Replacing interface residues in a nanobody against UPF0122 protein KHW57_04415

The target is UPF0122 protein KHW57_04415 from Clostridium sp.: MEEFIYYNELYDIYKPLLTIKQQQYFEEYYYNNLSLSEISENYDISRNAISKQINVIRDKLKDYENKLNLHTKKEKIYKALESTSDHAVAEIIKNII

The starting nanobody, numbered sequentially along its chain, is: QVQLVESGGGLVQAGGSLRLSCAASGSIIDYINAGWYRQAPGKQRELVATINNEGKINYADSVKGRFTISRDNAKNTVYLQMNSLKPEDTAVYYCRHLIREGFRYGLYWGQGTQVTVSS

Predicted structure:
């Protein structure tokens, strides 16, 4: 379950680096909670091909994070903001990043 | 912090109907997906129905044509109308929400509501 959440968080950051088709497959599986069989029927592609595409997308998201560390950096910044008493500035920063 | 509270469960005879409600606490809900799952004794939790933030709905094959999911965005509440109930529908029903909170996502479950369908 935590891995499911993690991939959604990576996707929110790195979505623009994926192809439109990859975005569609990810969202059907993770956002719309469709099974691989349901996606297979909707897109007229084999279940094995969808499974491979989901794995490719996961690998890309992890690779982007390994190289860019944007999720890790956001996490550190949000954590640091929890310890500040300047809540107005904290909210401004959260809206930028 | 989001809390989900289910209601509407109970005992009903086969062929009857029940309407489940799942109210989400909190002032602003940026939900991605909301749904109902159920777990019968000795079985794994299974999907019943989902609705996403664009109105796309998915049903398990076992409930298609009998169950209807809907959402009232003003009340942050998702419903499951269950018609033509069968003893096989007996289970604890859980609501689940996938919600975006800033850069974080949260997956939230209700405590469950018992549905018992007698023959």
């Amino acid at each position: 379950m935590e891995e499911f959440i993690y991939y959604n968080e990576l996707y929110d950051i790195y979505k623009p680096l994926l192809t439109i088709k990859q975005q569609q497959y990810f969202e059907e599986y993770y956002y719309n909670n469709l099974s691989l069989s349901e996606i297979s029927e909707n897109y007229d592609i084999s279940r094995n091909a969808i499974s491979k595409q989901i794995n490719v997308i996961r690998d890309k998201l992890k690779d982007y994070e390994n190289k860019l560390n944007l999720h890790t950096k956001k996490e550190k910044i949000y954590k640091a903001l929890e310890s500040t008493s300047d809540h107005a500035v904290a909210e401004i920063i959260k809206n930028i990043i | 912090q989001v809390q989900l509270v289910e209601s509407g469960g109970g005992l009903v005879q086969a062929g009857g109907s029940l309407r489940l409600s799942c109210a989400a606490s909190g002032s602003i809900i940026d939900y991605i997906n909301a749904g109902w799952y159920r777990q019968a004794p000795g079985k794994q939790r299974e999907l019943v129905a989902t609705i996403n933030n664009e109105g796309k709905i998915n049903y398990a094959d076992s409930v298609k044509g009998r169950f209807t999911i809907s959402r009232d965005n003003a009340k942050n509440t998702v419903y499951l109308q269950m018609n033509s109930l069968k003893p096989e529908d007996t289970a604890v029903y859980y609501c689940r929400h996938l919600i975006r909170e800033g850069f974080r996502y949260g997956l939230y479950w209700g405590q469950g509501t018992q549905v018992t369908v007698s023959s």

All structures and outcomes described here are computed predictions, not laboratory measurements.

Variant 1. It is through Asn33→Leu in CDR1 and Thr50→Ser in CDR2 that the binder is modified, and its predicted affinity holds roughly steady. Leu33 gives up a hydrogen bond to the backbone of target Tyr31, but still packs against that residue and also reaches target Asn33. Ser50, like the threonine, only grazes the target. New packing may offset the lost bond. The starting design remains the incumbent, the best so far and the basis for the next variant.

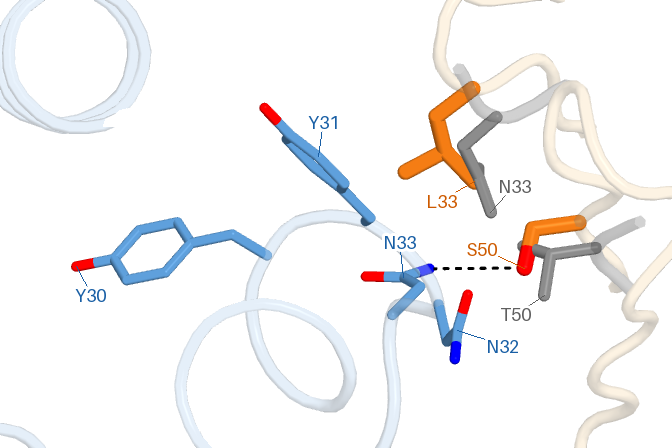
Asn33→Leu and Thr50→Ser near target Tyr31, Asn32 and Asn33, with old side chains gray, new ones orange and target residues blue. In every panel, a dashed line is a polar contact in that particular model; the description keeps to bonds found in a majority of the models.

Variant 2. The variant with Asn52→Asp in CDR2 and Leu98→Val in CDR3 should bind less tightly than the incumbent. It has no reliable pose, so only the old contacts offer clues. Binder Asn52 hydrogen-bonds to target Asn32, and Leu98 rests against target Phe4. Aspartate brings negative charge toward an acidic surface, while valine shortens a hydrophobic reach; either could be responsible.

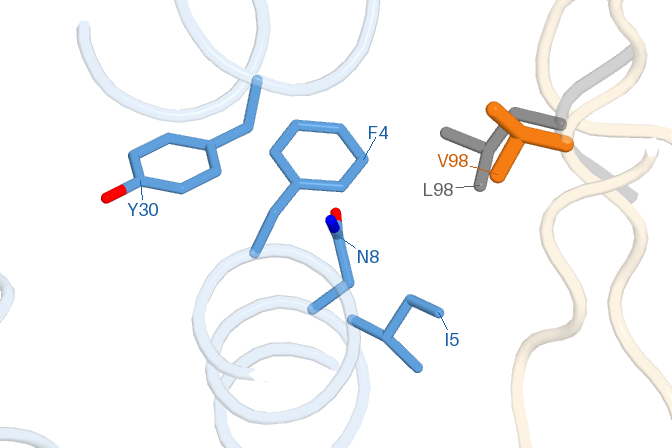
Leu98→Val with target Phe4, Ile5, Asn8 and Tyr30.

Variant 3. With Asn52→Leu and, in CDR3, Arg100→Asp, the binder loses predicted affinity. No dependable pose emerges. Leucine cannot reproduce the hydrogen bond to target Asn32, and aspartate puts a like charge where arginine forms a salt bridge with target Asp12. Repulsion is plausible, but the two effects cannot be separated.

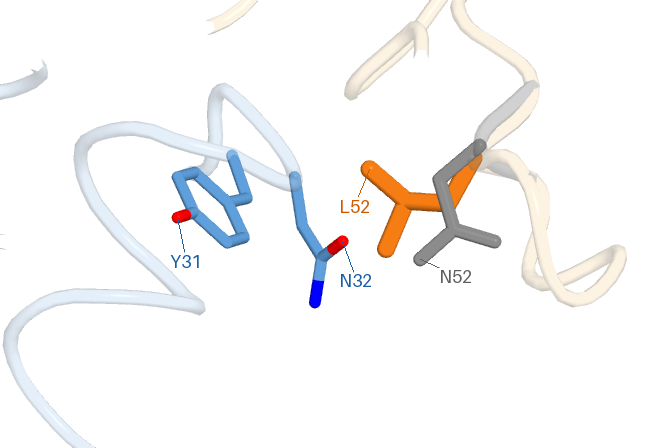
Asn52→Leu, laid onto the earlier design's pose, with target Tyr31 and Asn32.

Variant 4. Ile32→Phe in CDR1 and Phe103→Met in CDR3 modify the binder, and its computed affinity falls. In the incumbent, Ile32 leans on target Tyr31, and Phe103 lies against target His71, Lys74, Glu75 and Tyr78. The variant cannot be placed with confidence. A ring may be too bulky at position 32, or flexible methionine may fill the Phe103 site poorly.

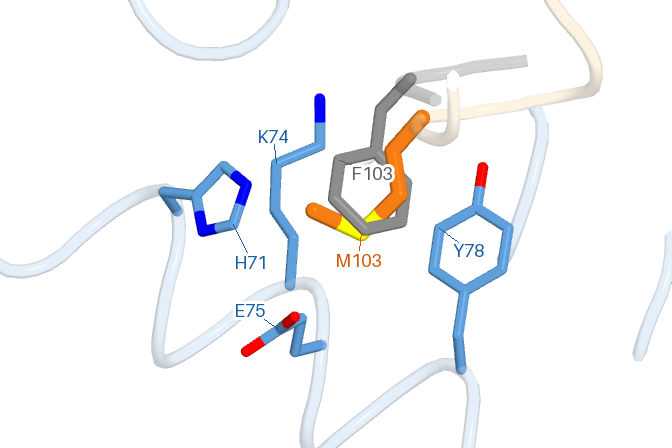
Phe103→Met with target His71, Lys74, Glu75 and Tyr78.

Variant 5. The Arg100→Gly and Leu107→Val variant, altered twice in CDR3, should bind far less tightly than the incumbent. Its pose is uncertain. Glycine removes the salt bridge to target Asp12 and may loosen the loop, while valine offers less reach than the leucine that packs against target Met1 and Ile5.

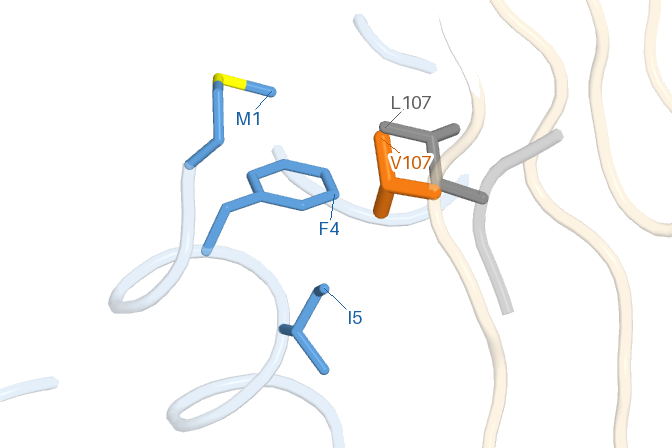
Leu107→Val with target Met1, Phe4 and Ile5.

Variant 6. Carrying Asn58→Ile in CDR2 and Arg100→Asn, the binder roughly keeps its predicted affinity. The pose shifts: position 58 leaves target Leu34 and only brushes Glu28 and Asn32, while Asn100 finds no lasting partner. Binder Leu98 moves from target Phe4 to Asn8, and Leu107 takes over Phe4. The salt bridge to Asp12 thus appears dispensable, so its loss alone is unlikely to explain variants 3 and 5. The starting design stays the incumbent.

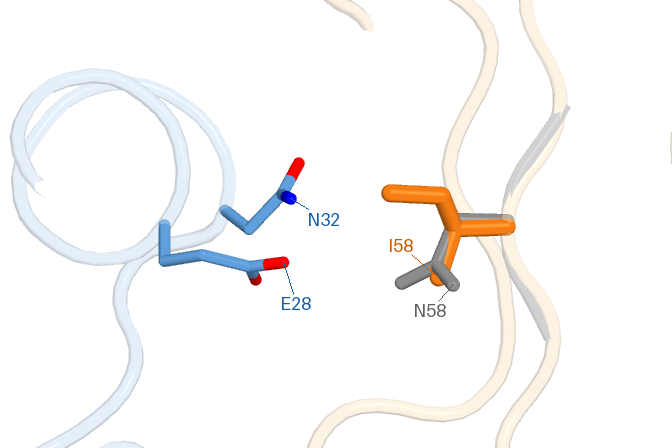
Asn58→Ile with target Glu28 and Asn32, the old binder laid onto the new pose.

Variant 7. It is through Lys56→Arg and Asn58→Arg, both in CDR2, that the binder is modified, and its predicted affinity rises. Lys56 originally pairs with target Glu28. In a shifted pose, Arg56 forms a salt bridge with Glu27, while Arg58 packs against Glu28 and pairs with its charge. Binder Asn33 and framework Tyr37 now hydrogen-bond to target Asn32, as some older bonds disappear. Giving each neighboring glutamate a long, positive partner probably helps, although neither replacement is tested alone. Both enter the new incumbent.

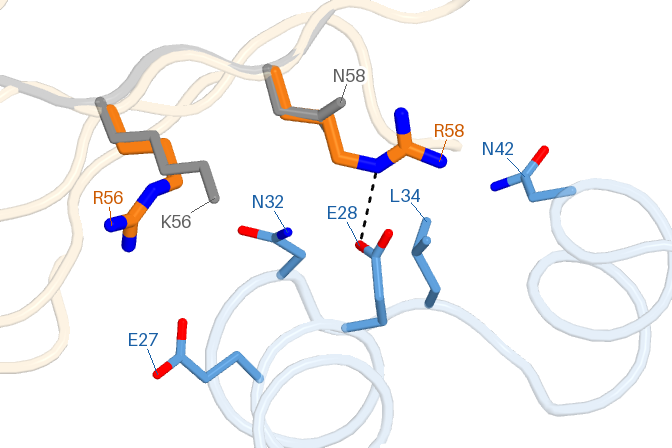
Lys56→Arg and Asn58→Arg with target Glu27, Glu28, Asn32, Leu34 and Asn42, the old binder laid onto the new pose.

Variant 8. The variant with Arg100→Lys and Tyr105→Phe in CDR3 should bind more tightly than the incumbent. Lys100 preserves the salt bridge to target Asp12. Phe105 still packs against target Asn8, Glu9 and Asp12 and keeps its backbone hydrogen bond to Glu9, but loses the tyrosine's bond to Asp12 and its contact with Ile5. These contacts do not explain the gain. Both replacements are carried forward.

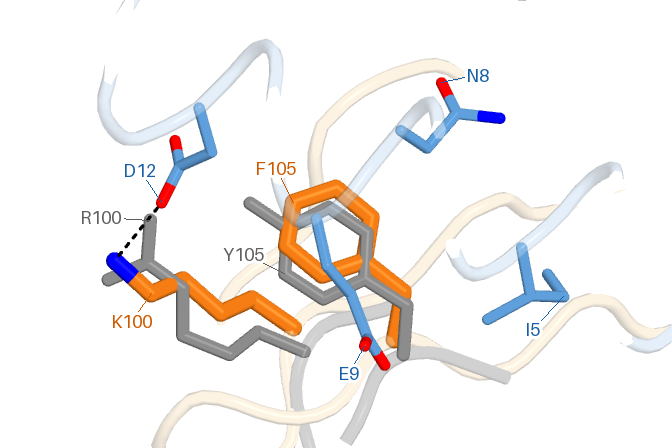
Tyr105→Phe and Arg100→Lys with target Ile5, Asn8, Glu9 and Asp12.

Variant 9. With Ile32→Trp and Thr50→Phe, the binder loses predicted affinity. Trp32 contacts target Tyr31 just as isoleucine does, with no new partner for its extra bulk. Phe50 still meets target Asn32 but cannot make the hydrogen bond that Thr50 supplies in the incumbent. Losing that bond or crowding this patch could account for the decline.

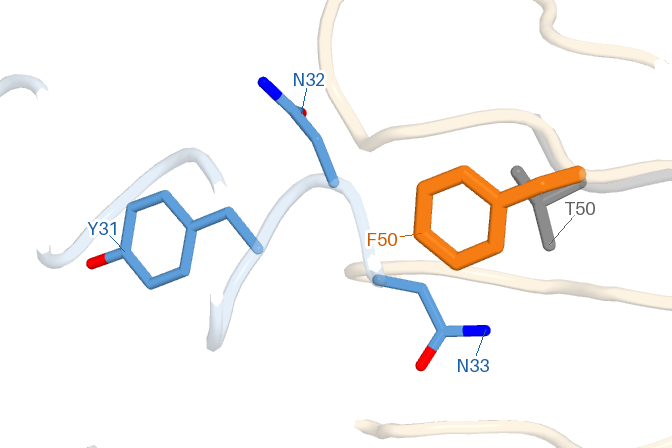
Thr50→Phe with target Tyr31, Asn32 and Asn33, the old binder laid onto the new pose.

Variant 10. Arg58→Leu and, in CDR3, Arg104→Asn modify the binder, and its computed affinity stays about level. Leu58 trades the salt bridge with target Glu28 for packing against Asn32. Asn104 hydrogen-bonds to target Glu9, where arginine pairs with both Glu9 and Glu75. Exposed salt bridges often contribute little because water competes for the charges, which may explain the tolerance. Neither replacement is kept.

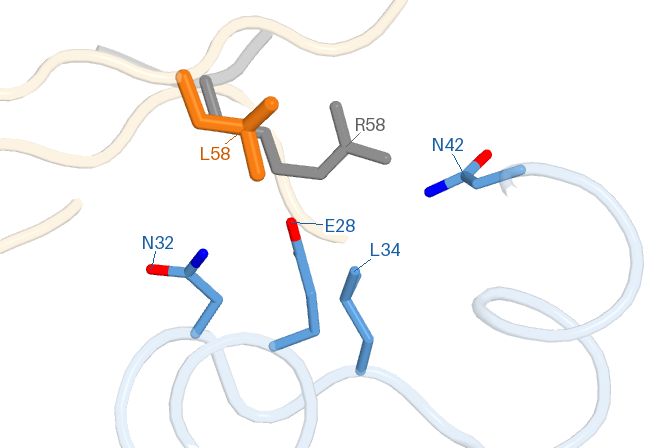
Arg58→Leu with target Glu28, Asn32, Leu34 and Asn42.

Variant 11. The variant with Gly102→Arg and Phe105→Leu in CDR3 should bind about as well as the incumbent. Gly102 hardly reaches target Tyr78, and arginine there brings its charge close to the equally positive target Lys94. Leu105 retains the contacts with target Asn8 and Glu9, backbone bond included, but lets go of Asp12. Binder Asn33 and Asn52 gain hydrogen bonds that may compensate. An aromatic ring seems optional at position 105, though the incumbent stands.

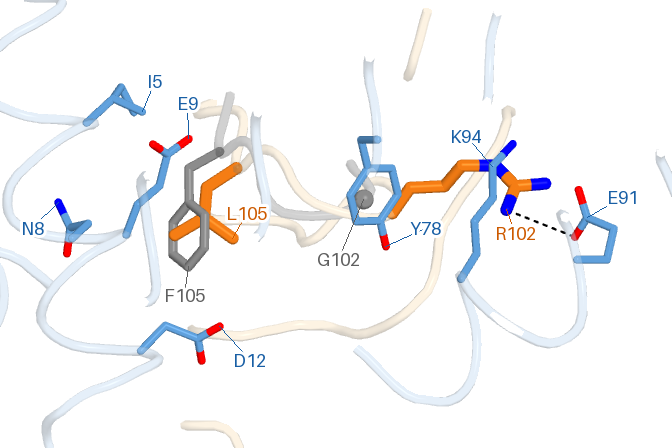
Phe105→Leu and Gly102→Arg with target Ile5, Asn8, Glu9, Asp12, Tyr78, Glu91 and Lys94.

Variant 12. Given Asn33→Gln and, in CDR2, Glu54→Leu, the binder loses predicted affinity. The longer Gln33 bonds to the backbone of target Tyr31, giving up its packing there and its hydrogen bond to Asn32. Binder Thr50 also loses hold of that asparagine. Leu54 forfeits a salt bridge with target Lys15 and finds nothing stable in exchange. Either disruption could underlie the loss.

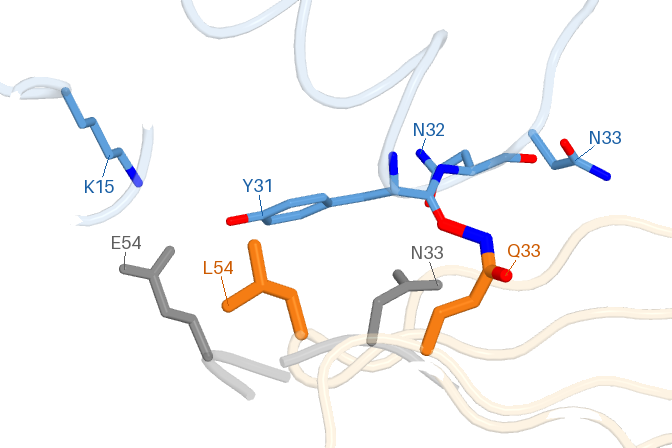
Asn33→Gln and Glu54→Leu with target Lys15, Tyr31, Asn32 and Asn33.

Variant 13. It is through Lys100→Arg and Gly102→Leu that the binder is modified, and its predicted affinity holds roughly steady. Arg100 pairs with target Asp12, as lysine does. Leu102 settles against target Tyr78 and Lys94, but binder Phe103 withdraws from His71, Lys74 and Glu75. The loop seems to exchange one patch of contact for another, and the incumbent is unchanged.

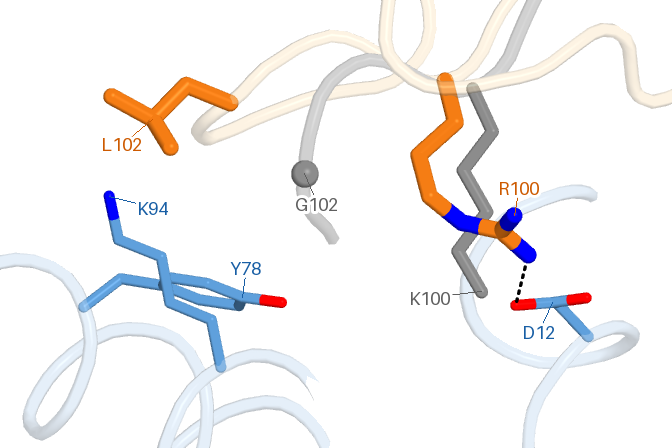
Lys100→Arg and Gly102→Leu with target Asp12, Tyr78 and Lys94.

Variant 14. The Gly102→Asp and Phe103→Leu variant should bind about as well as the incumbent. Asp102 packs against target Tyr78 and forms a salt bridge with Lys94, while Leu103 covers the same target residues as phenylalanine. Opposite charges at position 102 have now given similar outcomes, albeit with different accompanying replacements, suggesting that pairing with Lys94 matters little. Neither change is adopted.

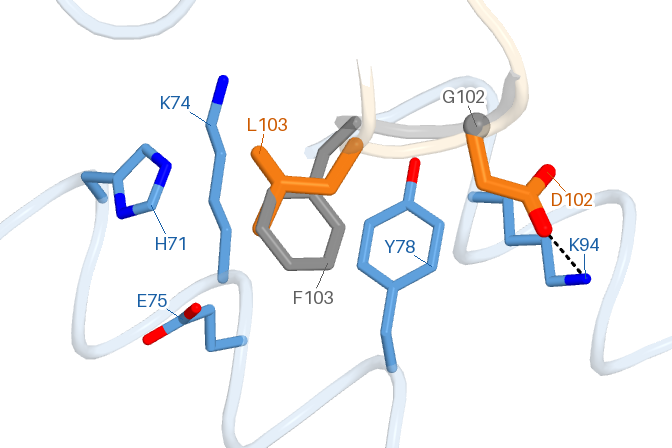
Phe103→Leu and Gly102→Asp with target His71, Lys74, Glu75, Tyr78 and Lys94.

Variant 15. With Asn52→Thr alone, the binder gains predicted affinity. In the incumbent's pose, Asn52 merely skims target Glu27, whereas Thr52 packs against target Tyr31. Here the credit belongs to one replacement. Threonine is compact and branched, and probably suits the tyrosine's surface while staying partly polar. The earlier aspartate and leucine came with other replacements and in an older design, so they are not direct comparisons. This variant becomes the incumbent.

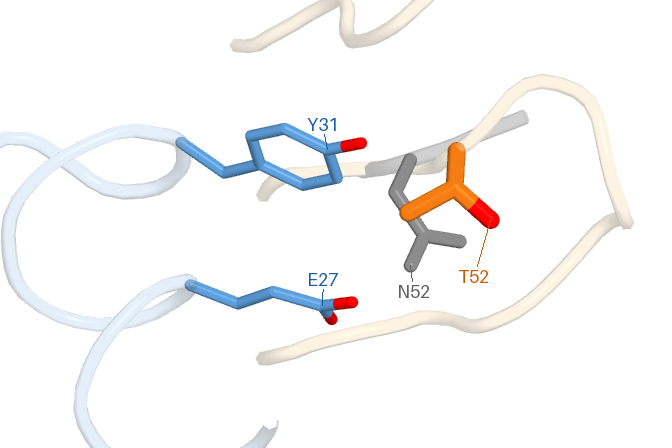
Asn52→Thr with target Glu27 and Tyr31.

Variant 16. Lys100→Arg and Gly102→Phe modify the binder, and its computed affinity falls. In the incumbent, Lys100 now lies near the like charge of target Lys74; arginine restores the salt bridge to Asp12. Phe102 adds packing against target Tyr78, Glu82 and Lys94. These contacts look favorable and leave the decline unexplained, a reminder that a larger interface need not be a better one.

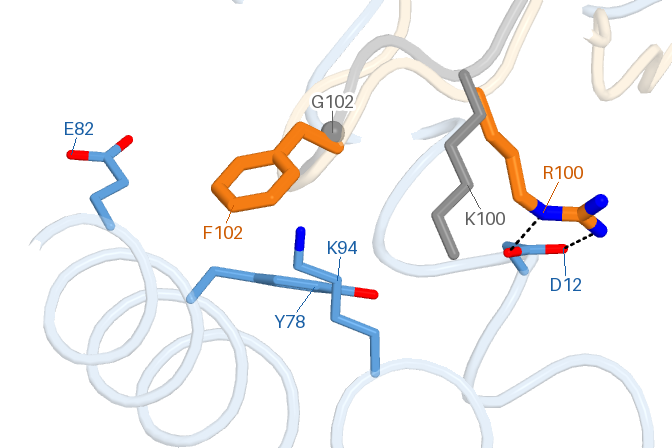
Gly102→Phe and Lys100→Arg with target Asp12, Tyr78, Glu82 and Lys94.

Variant 17. The Arg58→Pro variant should bind less tightly than the incumbent. Proline abandons the packing and salt bridge with target Glu28 and scarcely meets Asn32. Binder Leu47 also loses contact with Asn32, and Leu98 with Asn8, despite some gains elsewhere in CDR3. Because leucine at position 58 is tolerated in variant 10, the missing charge is probably not the whole cause. Proline's rigid backbone may distort this strand.

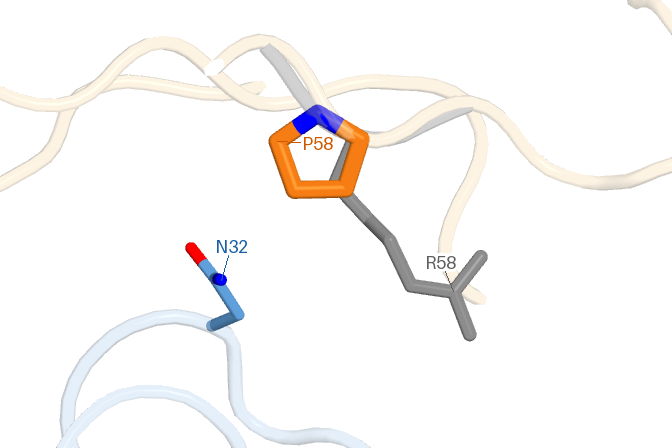
Arg58→Pro with target Asn32, the old binder laid onto the new pose.

Variant 18. With Leu98→Arg and Gly102→Ser, the binder loses a great deal of predicted affinity. No trustworthy pose is found. In the incumbent, Leu98 nestles against target Asn8 and Tyr31, where a long, charged side chain may fit badly. Position 102 has accepted several larger residues, which makes Arg98 the likelier cause, though it is not isolated.

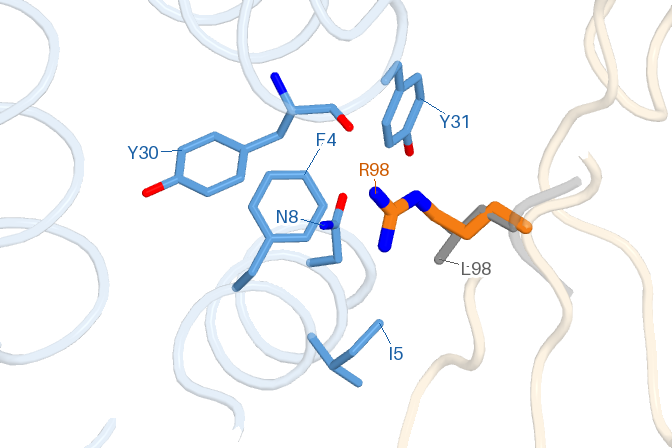
Leu98→Arg, laid onto the earlier design's pose, with target Phe4, Ile5, Asn8, Tyr30 and Tyr31.

The best design overall is variant 15, which carries Asn52→Thr, Lys56→Arg, Asn58→Arg, Arg100→Lys and Tyr105→Phe. It is predicted to bind far better than the starting nanobody, with moderate confidence in the modelled interface.

Its sequence is: QVQLVESGGGLVQAGGSLRLSCAASGSIIDYINAGWYRQAPGKQRELVATITNEGRIRYADSVKGRFTISRDNAKNTVYLQMNSLKPEDTAVYYCRHLIKEGFRFGLYWGQGTQVTVSS

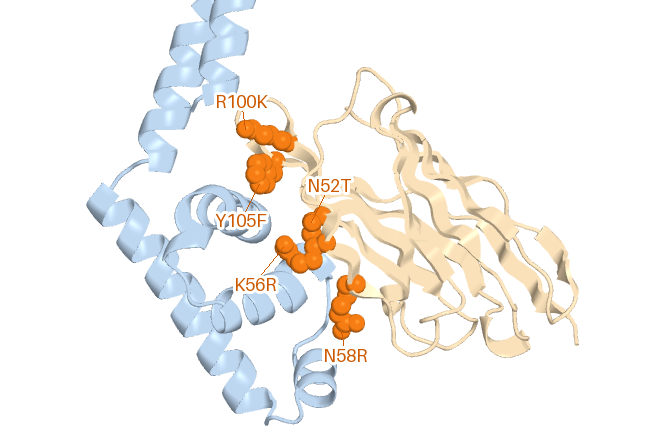
The whole final complex, with the target pale blue, the binder pale orange and side chains that differ from the start shown as orange spheres.

The predictions favor a binder that surrounds target Tyr31 and Asn32 with modestly sized side chains. Binder Ile32, Asn33, Thr52 and Leu98 pack against the tyrosine, while Thr50 and framework Tyr37 hydrogen-bond to the asparagine. Threonine at position 52 is the one improvement traced to a single replacement. Beside this patch, the favored arrangement matches charges: binder Arg56 and Arg58 with target Glu27 and Glu28, and binder Glu54 with target Lys15.

In CDR3, the predictions favor hydrophobic side chains against the target's helices: Phe103 against His71, Lys74, Glu75 and Tyr78, Phe105 against Asn8, Glu9 and Asp12, and Leu107 against Phe4. Leucine appears tolerable at 103 or 105. Lys100 and Arg104 supply positive charge toward an acidic surface, although variants with asparagine at either position hold their own. Enlarging Gly102 brings no predicted benefit.

The clearest thing to avoid is proline at binder position 58. On weaker evidence from paired replacements, the predictions also disfavor aromatic bulk at 32, 50 or 102, valine or arginine at 98, aspartate or glycine at 100, valine at 107, and changes that strip the hydrogen bonds from target Asn32 without compensating contacts.